The target is a NIPSNAP domain-containing protein from Alphaproteobacteria.

Target sequence: MIIDHRTYTVRHGHMKQYLEQFERVALPIQLRHLGKFIGSFVSDIGPQNQVVHIWAYDDITDRETRRANMAADPEWQAFLTLNAGSFVAQENKILKPTTFTKL

Starting nanobody, numbered sequentially along the chain: DVQLVESGGGLVQPGGSLRLSCAASGFTFSIYIMGWFRQAPGKEREFIGAIYVKSGRSFYAVSVKGRFTISRDNSKNTLYLQMNSLRPEDTAVYYCAAARDEEGLLLGLGYWGQGTLVTVSS

This is the structural model for those sequences.
């Protein structure tokens, strides 16, 4: 199992709109294609205007297959057009759970 | 520093074929996907397709599926776009891009080349 820890920096003043659109439009599409949704979190203290989305997959091949299938979905491509300009930065880390992690 | 340089653009007749190249340098482990975009005069930039660097898996926009093929030569660090059955509406500046993943690529958060012009006209 691997964890895809994704951090997005949202343009200042756009977080509320982004979260509403993500929950209403993006998340249903992602749940159809991606692995296990672990959670989504916004910065409270620290670097501002950030949201973290965390997903689990069987391995790197499983992640690649699922994300490629989503990227080819016209509904997902339409969401990216709707969401255009919301992000100023994005990064991700592929992590392995520790032996004492319970998911 | 990641650099992407496109080449192979030019004038071609409708129904013709053209192969674009993108020479990449300065890659790190953080670059996972490469892709092609195009921008016609007065239009928004349009996604064409992408390829995962390690697996070679590719995916395409509906508008070009079946006509365009993306491939990569890992030994030369070069991305290719084979364009077949070209139409006048394929006239655009074609851009190579690279990103950490497919979402970063599609959102335009990666690295971009300067573009190469393709003109499809009789």
């Amino acid at each position: 199992m691997i964890i895809d820890h994704r951090t997005y920096t949202v343009r200042h003043g756009h977080m509320k709109q982004y979260l509403e659109q993500f929950e209403r439009v993006a998340l249903p599409i992602q749940l159809r294609h991606l692995g296990k949704f672990i959670g989504s979190f916004v910065s409270d203290i620290g670097p501002q205007n950030q949201v973290v989305h965390i997903w689990a997959y069987d391995d790197i091949t499983d992640r690649e297959t699922r994300r490629a299938n989503m990227a080819a979905d016209p509904e997902w491509q339409a969401f990216l057009t709707l969401n255009a300009g919301s992000f100023v930065a994005q990064e991700n880390k592929i992590l392995k759970p520790t032996t004492f992690t319970k998911l | 520093d990641v650099q992407l340089v496109e080449s192979g653009g030019g004038l071609v007749q409708p129904g013709g074929s053209l192969r674009l190249s993108c020479a990449a340098s300065g890659f790190t482990f953080s670059i996972y996907i490469m892709g092609w975009f195009r921008q016609a005069p007065g239009k928004e930039r349009e996604f064409i397709g992408a390829i995962y660097v390690k697996s070679g898996r590719s995916f395409y926009a509906v508008s070009v599926k079946g006509r365009f093929t993306i491939s990569r030569d890992n030994s030369k660090n070069t991305l290719y776009l084979q364009m077949n059955s070209l139409r006048p509406e394929d006239t655009a500046v074609y851009y190579c891009a690279a990103a950490r993943d497919e979402e970063g690529l599609l959102l335009g958060l990666g690295y971009w080349g300067q573009g190469t012009l393709v003109t499809v006209s009789s």

All structures and binding outcomes here are computed predictions, and none has been measured in an experiment.

## Variant 1: Ser55Lys and Leu107Arg

Together, Ser55Lys and Leu107Arg are predicted to weaken binding relative to the starting design, which remains the parent, the best design so far. In the parent, Ser55 in the binder's CDR2 loop hydrogen-bonds to target Glu64, and Leu107 in CDR3 rests against target Leu80 and Phe87. The variant has no reliable bound structure. A charge may be unwelcome beside those nonpolar residues, but either change could be responsible.

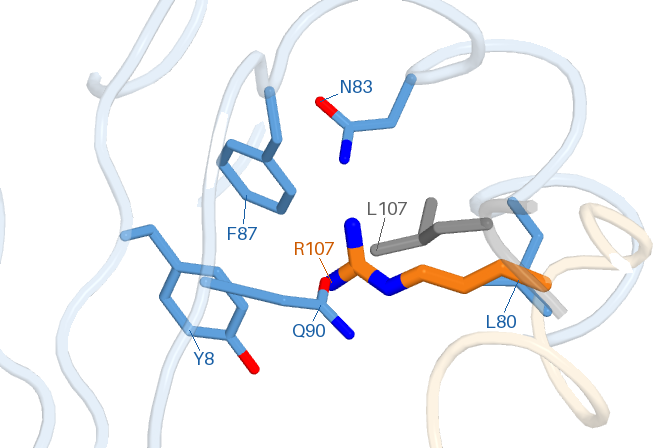
Leu107Arg near target Leu80 and Phe87, with the old side chain in gray, the new one in orange and target residues in blue. These views use one predicted model apiece and draw its polar contacts as dashes; the text goes by what most predictions agree on, which may be fewer bonds.

## Variant 2: Phe59Pro and Leu107Ile

Pairing Phe59Pro with Leu107Ile is predicted to impair binding, so neither is kept. The parent's Phe59, in CDR2, lies against Ala68 and Ala71 on a target helix. Proline removes that aromatic ring and constrains the backbone, while isoleucine reshapes the side chain facing target Leu80 and Phe87. The variant cannot be placed confidently on the target, and the two effects cannot be separated.

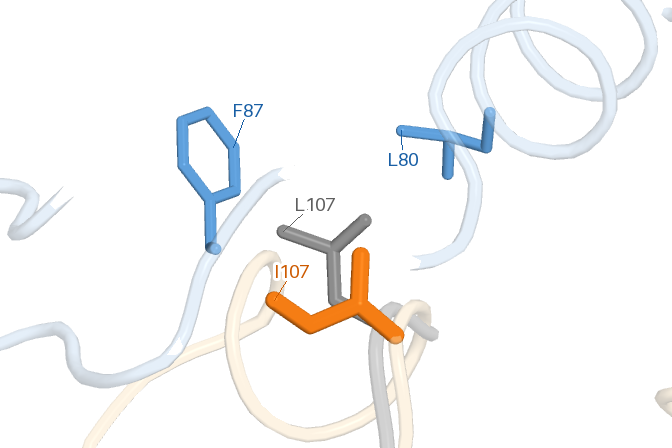
Leu107Ile beside target Leu80 and Phe87, with the variant laid onto the parent's pose.

## Variant 3: Tyr52Lys

Tyr52Lys is predicted to weaken binding and is dropped. Tyr52 in CDR2 lies against target Glu64 and Ala68. Lysine could in principle pair with the glutamate, yet no dependable complex emerges. This helical surface probably benefits more from a broad ring than from a flexible chain with a complementary charge.

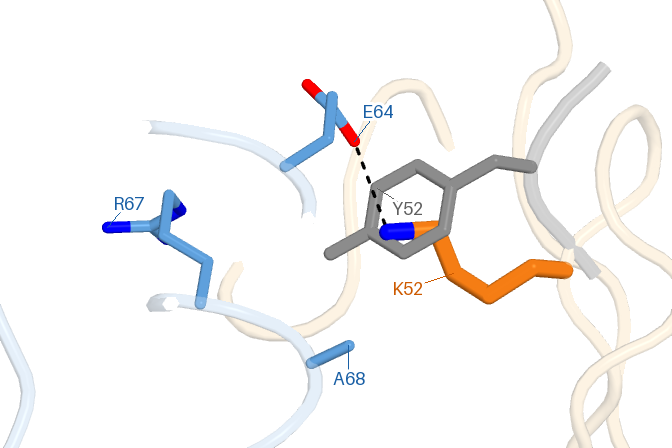
Tyr52Lys with target Glu64, Arg67 and Ala68.

## Variant 4: Glu103Ile

Glu103Ile is predicted to leave binding about the same, and the parent stays. Glu103 in CDR3 forms salt bridges with target Arg6 and Arg67, and both hydrogen-bonds to and packs against target Tyr8. Isoleucine gives up the polar interactions but packs against target Tyr8 and Trp76. Meanwhile, binder Asp101 and the backbone of Gly104 gain hydrogen bonds to target Gln90. These gains plausibly offset the lost charge pairing.

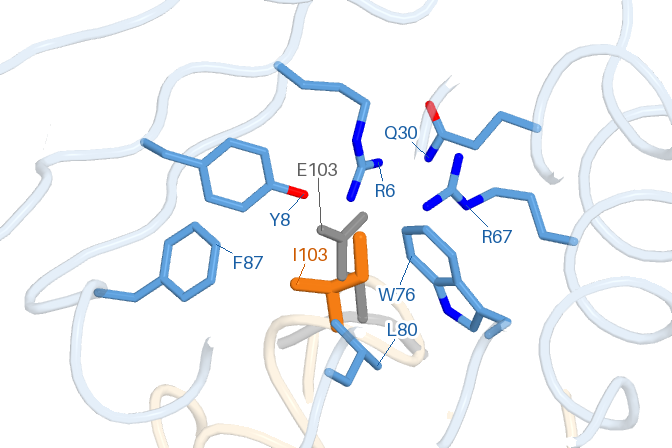
Glu103Ile among target Arg6, Tyr8, Arg67 and Trp76.

## Variant 5: Glu103Tyr

At the same position, Glu103Tyr is predicted to impair binding, so glutamate remains. The variant's placement is too uncertain to read contacts from. Losing the salt bridges to target Arg6 and Arg67 is unlikely to be the whole explanation, since isoleucine loses them too. The long, rigid tyrosine may simply not fit.

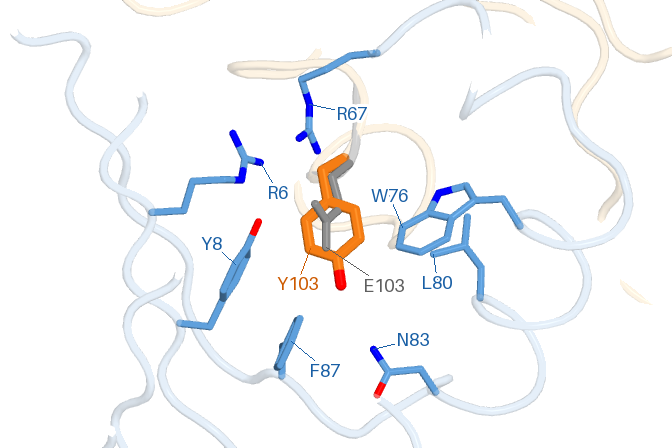
Glu103Tyr among target Arg6, Tyr8, Arg67 and Trp76.

## Variant 6: Phe59Lys

Binding is predicted to weaken with Phe59Lys, which is set aside. No trustworthy bound arrangement shows where the lysine goes. Target Ala68 and Ala71 offer small nonpolar side chains, which likely suit a phenyl ring and give a charged group little in return.

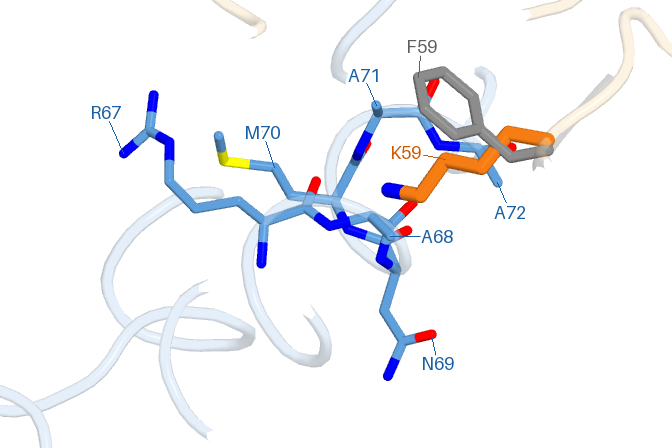
Phe59Lys near target Ala68 and Ala71, with the variant superimposed on the parent's pose.

## Variant 7: Arg57Gln

Arg57Gln makes little difference to predicted binding and is not carried forward. Arg57 in CDR2 hydrogen-bonds to target Thr65 and lies against Thr65 and Ala68. Glutamine keeps only the hydrogen bond, suggesting that arginine's charge and extra packing bring little net benefit.

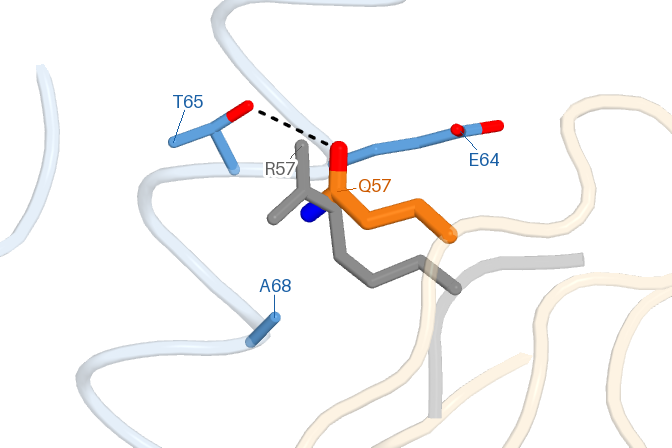
Arg57Gln beside target Glu64, Thr65 and Ala68.

## Variant 8: Leu107Tyr

With Leu107Tyr, predicted binding holds steady, and the parent keeps leucine. Tyrosine preserves the packing against target Leu80 and Phe87 and also reaches target Asn83, touching it and forming a hydrogen bond. There appears to be room for a larger residue. An added hydrogen bond need not help, because its partners must give up bonds to water.

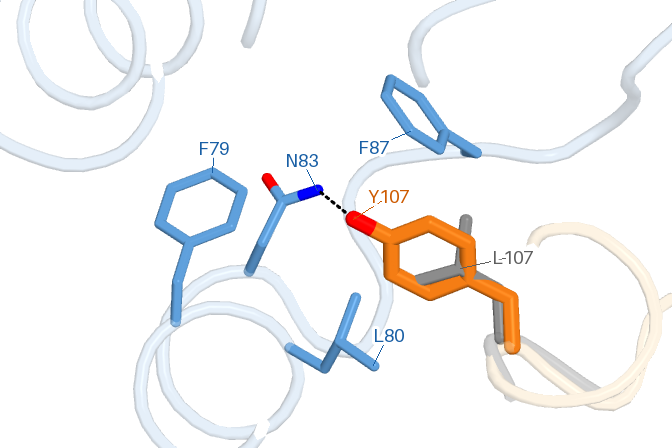
Leu107Tyr with target Leu80, Asn83 and Phe87.

## Variant 9: Asp101Ser

Asp101Ser is predicted to leave binding essentially unchanged, so aspartate stays. This CDR3 residue trades salt bridges with target Arg6 and Arg63 for a hydrogen bond to target Gln90. Elsewhere, binder Tyr32 gains a hydrogen bond to target Arg63, and binder Glu103 gains packing against target Trp76. As with Glu103Ile, new contacts seem to cover the loss of an acidic side chain.

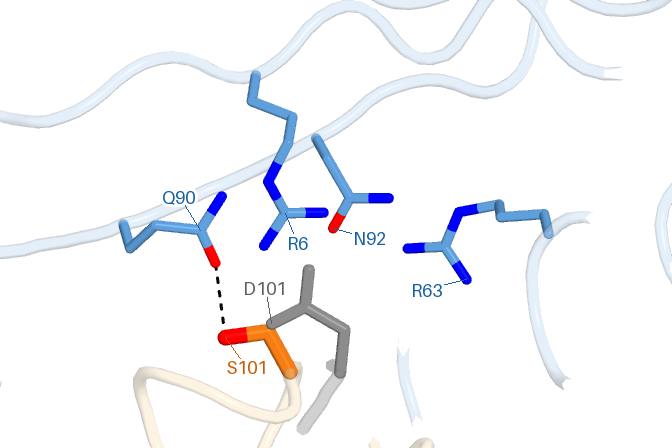
Asp101Ser with target Arg6, Arg63, Gln90 and Asn92.

## Variant 10: Ser55Arg

Ser55Arg is predicted neither to strengthen nor to weaken binding, and it is not adopted. Serine's hydrogen bond to target Glu64 gives way to a salt bridge and packing with the same residue, apparently an even trade. Since a positive charge is tolerated here, Leu107Arg becomes the likelier cause of the first variant's result, though neither of that variant's changes is tested alone.

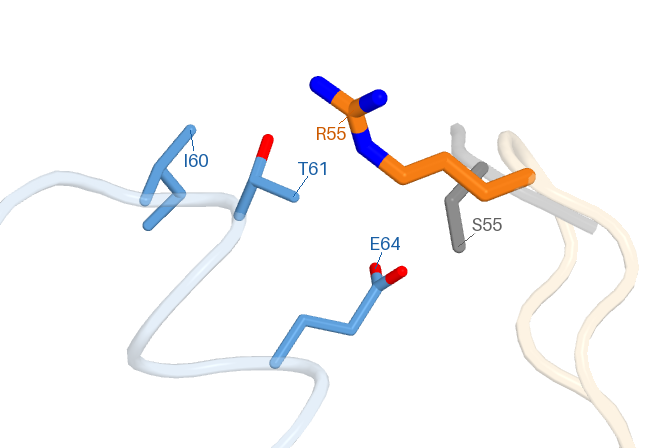
Ser55Arg near target Ile60, Thr61 and Glu64.

## Variant 11: Arg57Asn and Glu103Asp

Combining Arg57Asn with Glu103Asp leaves predicted binding much as it is, and the parent is retained. Binder Asn57 loses arginine's contacts with target Thr65 and Ala68 and only grazes Glu64. Binder Asp103 keeps the salt bridges to target Arg6 and Arg67, while its hydrogen bond and packing move from target Tyr8 to Trp76. Both changes may be harmless, or their effects may cancel.

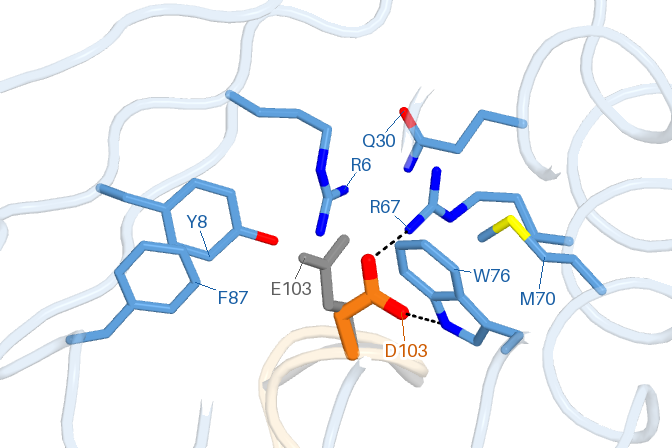
Glu103Asp among target Arg6, Tyr8, Arg67 and Trp76.

## Variant 12: Tyr32Asp

Tyr32Asp has no clear effect on predicted binding and is not kept. Tyr32 in CDR1 hydrogen-bonds to target Glu64, whereas aspartate makes no consistent contact with the target. That bond appears dispensable, perhaps because CDR2 also engages the glutamate.

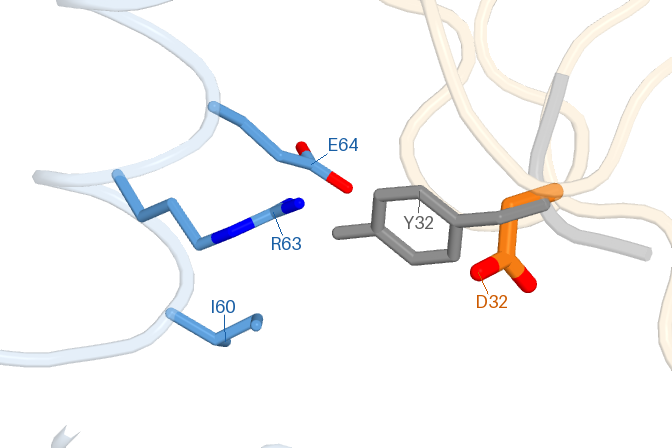
Tyr32Asp with target Ile60, Arg63 and Glu64.

## Variant 13: Phe59Val

Phe59Val is predicted to impair binding, and phenylalanine stays. Like the other replacements at this position, valine yields no well-defined complex. Being nonpolar is apparently not enough: a short, branched side chain probably cannot cover target Ala68 and Ala71 as the ring does.

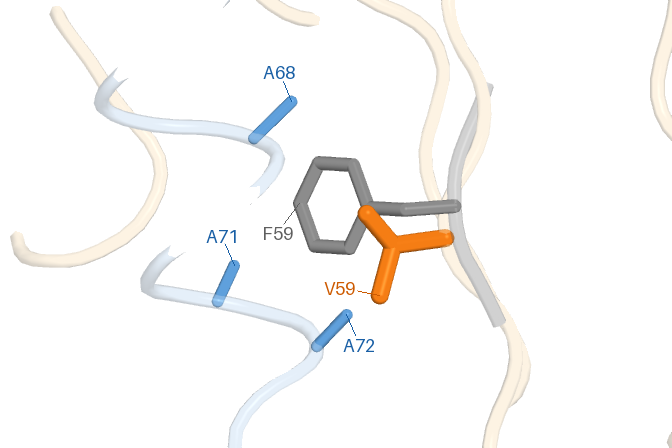
Phe59Val beside target Ala68, Ala71 and Ala72.

## Variant 14: Glu102Asp

Glu102Asp is predicted to improve binding, and this variant becomes the parent. Either acid at this CDR3 position packs against target Arg67 and forms a salt bridge with it, so the direct contacts do not explain the gain. The differences lie elsewhere. Binder Asp101 now packs against Gln90 and hydrogen-bonds to Asn92 on a target strand, and binder Tyr32 gains a hydrogen bond to target Arg63. Holding the same partner with a side chain one methylene shorter may let neighboring residues settle more closely.

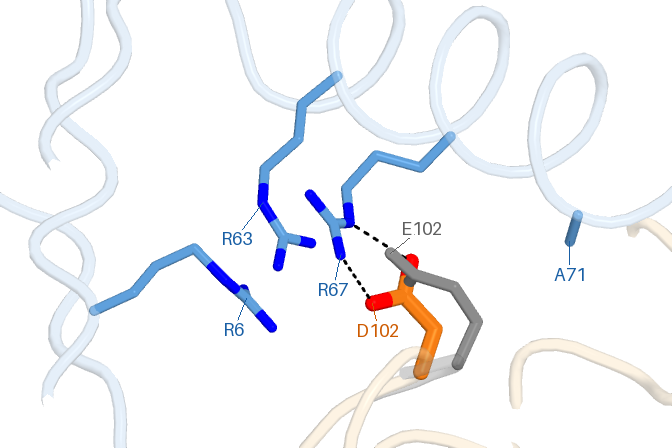
Glu102Asp with target Arg6, Arg63, Arg67 and Ala71.

## Variant 15: Val53Gly and Gly104Leu

Val53Gly and Gly104Leu together are predicted to strengthen binding, and both enter the parent. In CDR2, Val53 has no consistent target contact, and glycine only brushes target Glu64. In CDR3, Leu104 packs against target Gln90, which glycine scarcely reaches.

Other contacts shift too. Binder Lys54 now rests on target Ile60, and binder Ser55 gains packing and a backbone hydrogen bond with target Glu64. Binder Tyr32 loses its hydrogen bonds to target Arg63 and Glu64, and binder Asp101 no longer packs against target Gln90. Glycine may let CDR2 approach the helix while leucine fills space over the strand, but neither change can be credited alone.

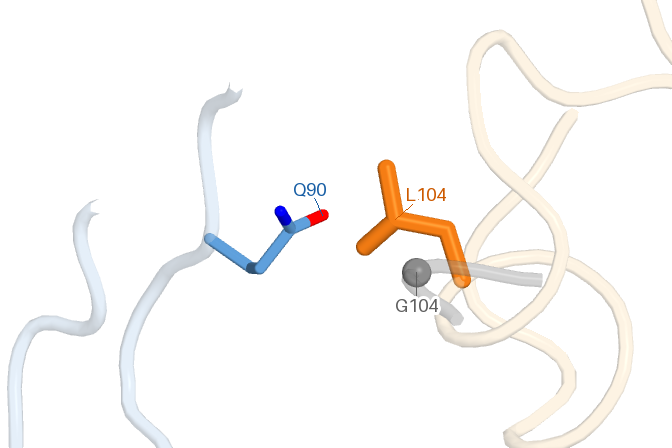
Gly104Leu beside target Gln90.

## Variant 16: Asp102Glu

Restoring glutamate through Asp102Glu is predicted to weaken binding, so the parent keeps aspartate. Glutamate retains the packing and salt bridge with target Arg67 and even adds a salt bridge to target Arg63, so these contacts do not account for the loss. The shorter acid is now favored in two backgrounds, which suggests that the fit of the loop matters more than extra charge pairing.

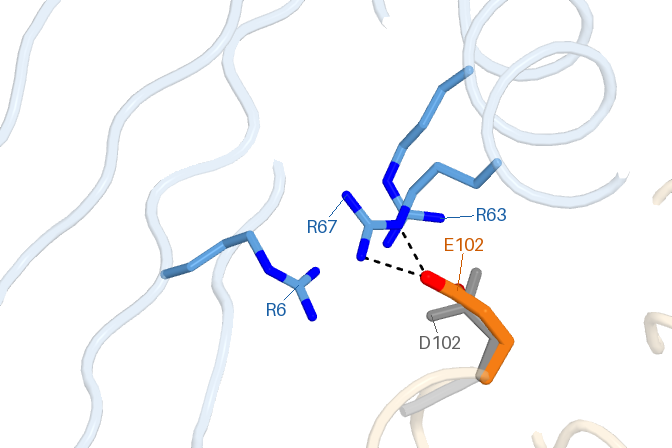
Asp102Glu with target Arg6, Arg63 and Arg67.

## Variant 17: Lys54Phe

Binding is predicted to improve with Lys54Phe, which is carried forward. Lysine at this CDR2 position leans on target Ile60. Phenylalanine keeps that contact, adds packing against target Glu64 and makes a backbone hydrogen bond to it. A nonpolar ring is probably a better partner for isoleucine than a flexible, charged chain, and it may help seat the backbone.

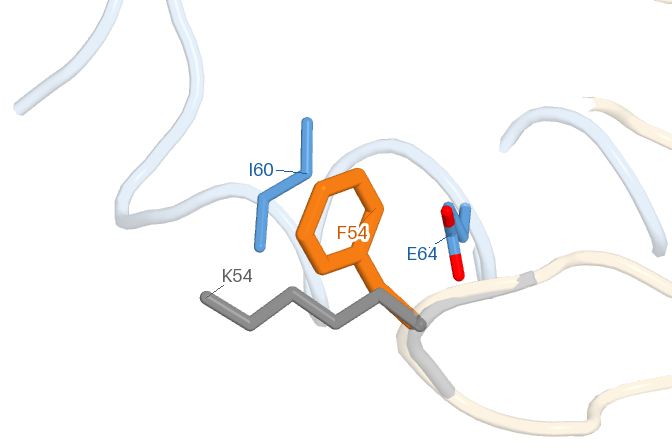
Lys54Phe beside target Ile60 and Glu64.

## Variant 18: Arg57Ala

Arg57Ala is predicted to strengthen binding and is kept. In this parent, Arg57 only packs against target Thr65, and alanine lies against target Glu64 instead. Binder Ser55 gains packing with target Thr61, and binder Asp101 regains it with target Gln90. A very small side chain may allow a closer fit. Glutamine and asparagine bring no evident gain in the earlier variants, but they are larger than alanine and sit in a different parent.

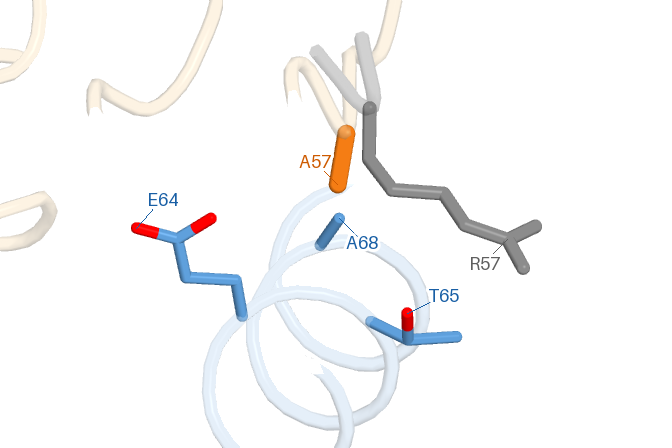
Arg57Ala near target Glu64, Thr65 and Ala68.

## The resulting design

Variant 18 is the best overall. It carries Val53Gly, Lys54Phe, Arg57Ala, Glu102Asp and Gly104Leu, which together are predicted to improve binding greatly over the start, and its interface is modelled with confidence.

Final sequence: DVQLVESGGGLVQPGGSLRLSCAASGFTFSIYIMGWFRQAPGKEREFIGAIYGFSGASFYAVSVKGRFTISRDNSKNTLYLQMNSLRPEDTAVYYCAAARDDELLLLGLGYWGQGTLVTVSS

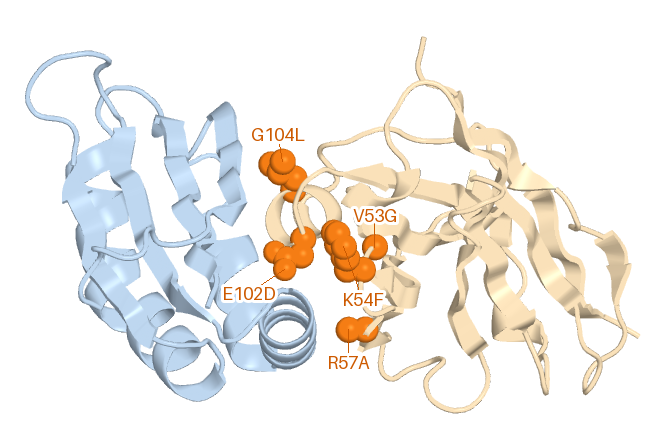
The final complex, with the target in pale blue, the binder in pale orange and side chains that differ from the start as orange spheres.

## What this target wants from a binder

Along the target helix from Ile60 to Ala71, the predictions favor aromatic rings interspersed with small residues in CDR2. Binder Phe54 covers target Ile60, binder Tyr52 lies against target Glu64, Arg67 and Ala68, and binder Phe59 covers target Ala68 and Ala71. Between them, Ser55 hydrogen-bonds to target Glu64, and alanine is preferred to arginine at binder position 57.

Facing target Arg6, Arg63 and Arg67, the favored design has an acidic CDR3 stretch of Asp101, Asp102 and Glu103. The clearest preference is for the short acid at 102, since the starting design tolerates either serine at 101 or isoleucine at 103. Nonpolar packing completes the interface, with binder Leu104, Leu106 and Leu107 meeting target Gln90, Leu80 and Phe87, respectively. Binder Leu104 is supported only in combination with Gly53, and Leu106 is never varied.

In the binder, the predictions argue against lysine at 52, lysine or valine at 59, glutamate at 102 and tyrosine at 103. Proline at 59 and arginine at 107 are also suspect, though each appears only alongside another change. Overall, they favor side chains whose size and shape fit the surface over those that merely add a hydrogen bond or salt bridge.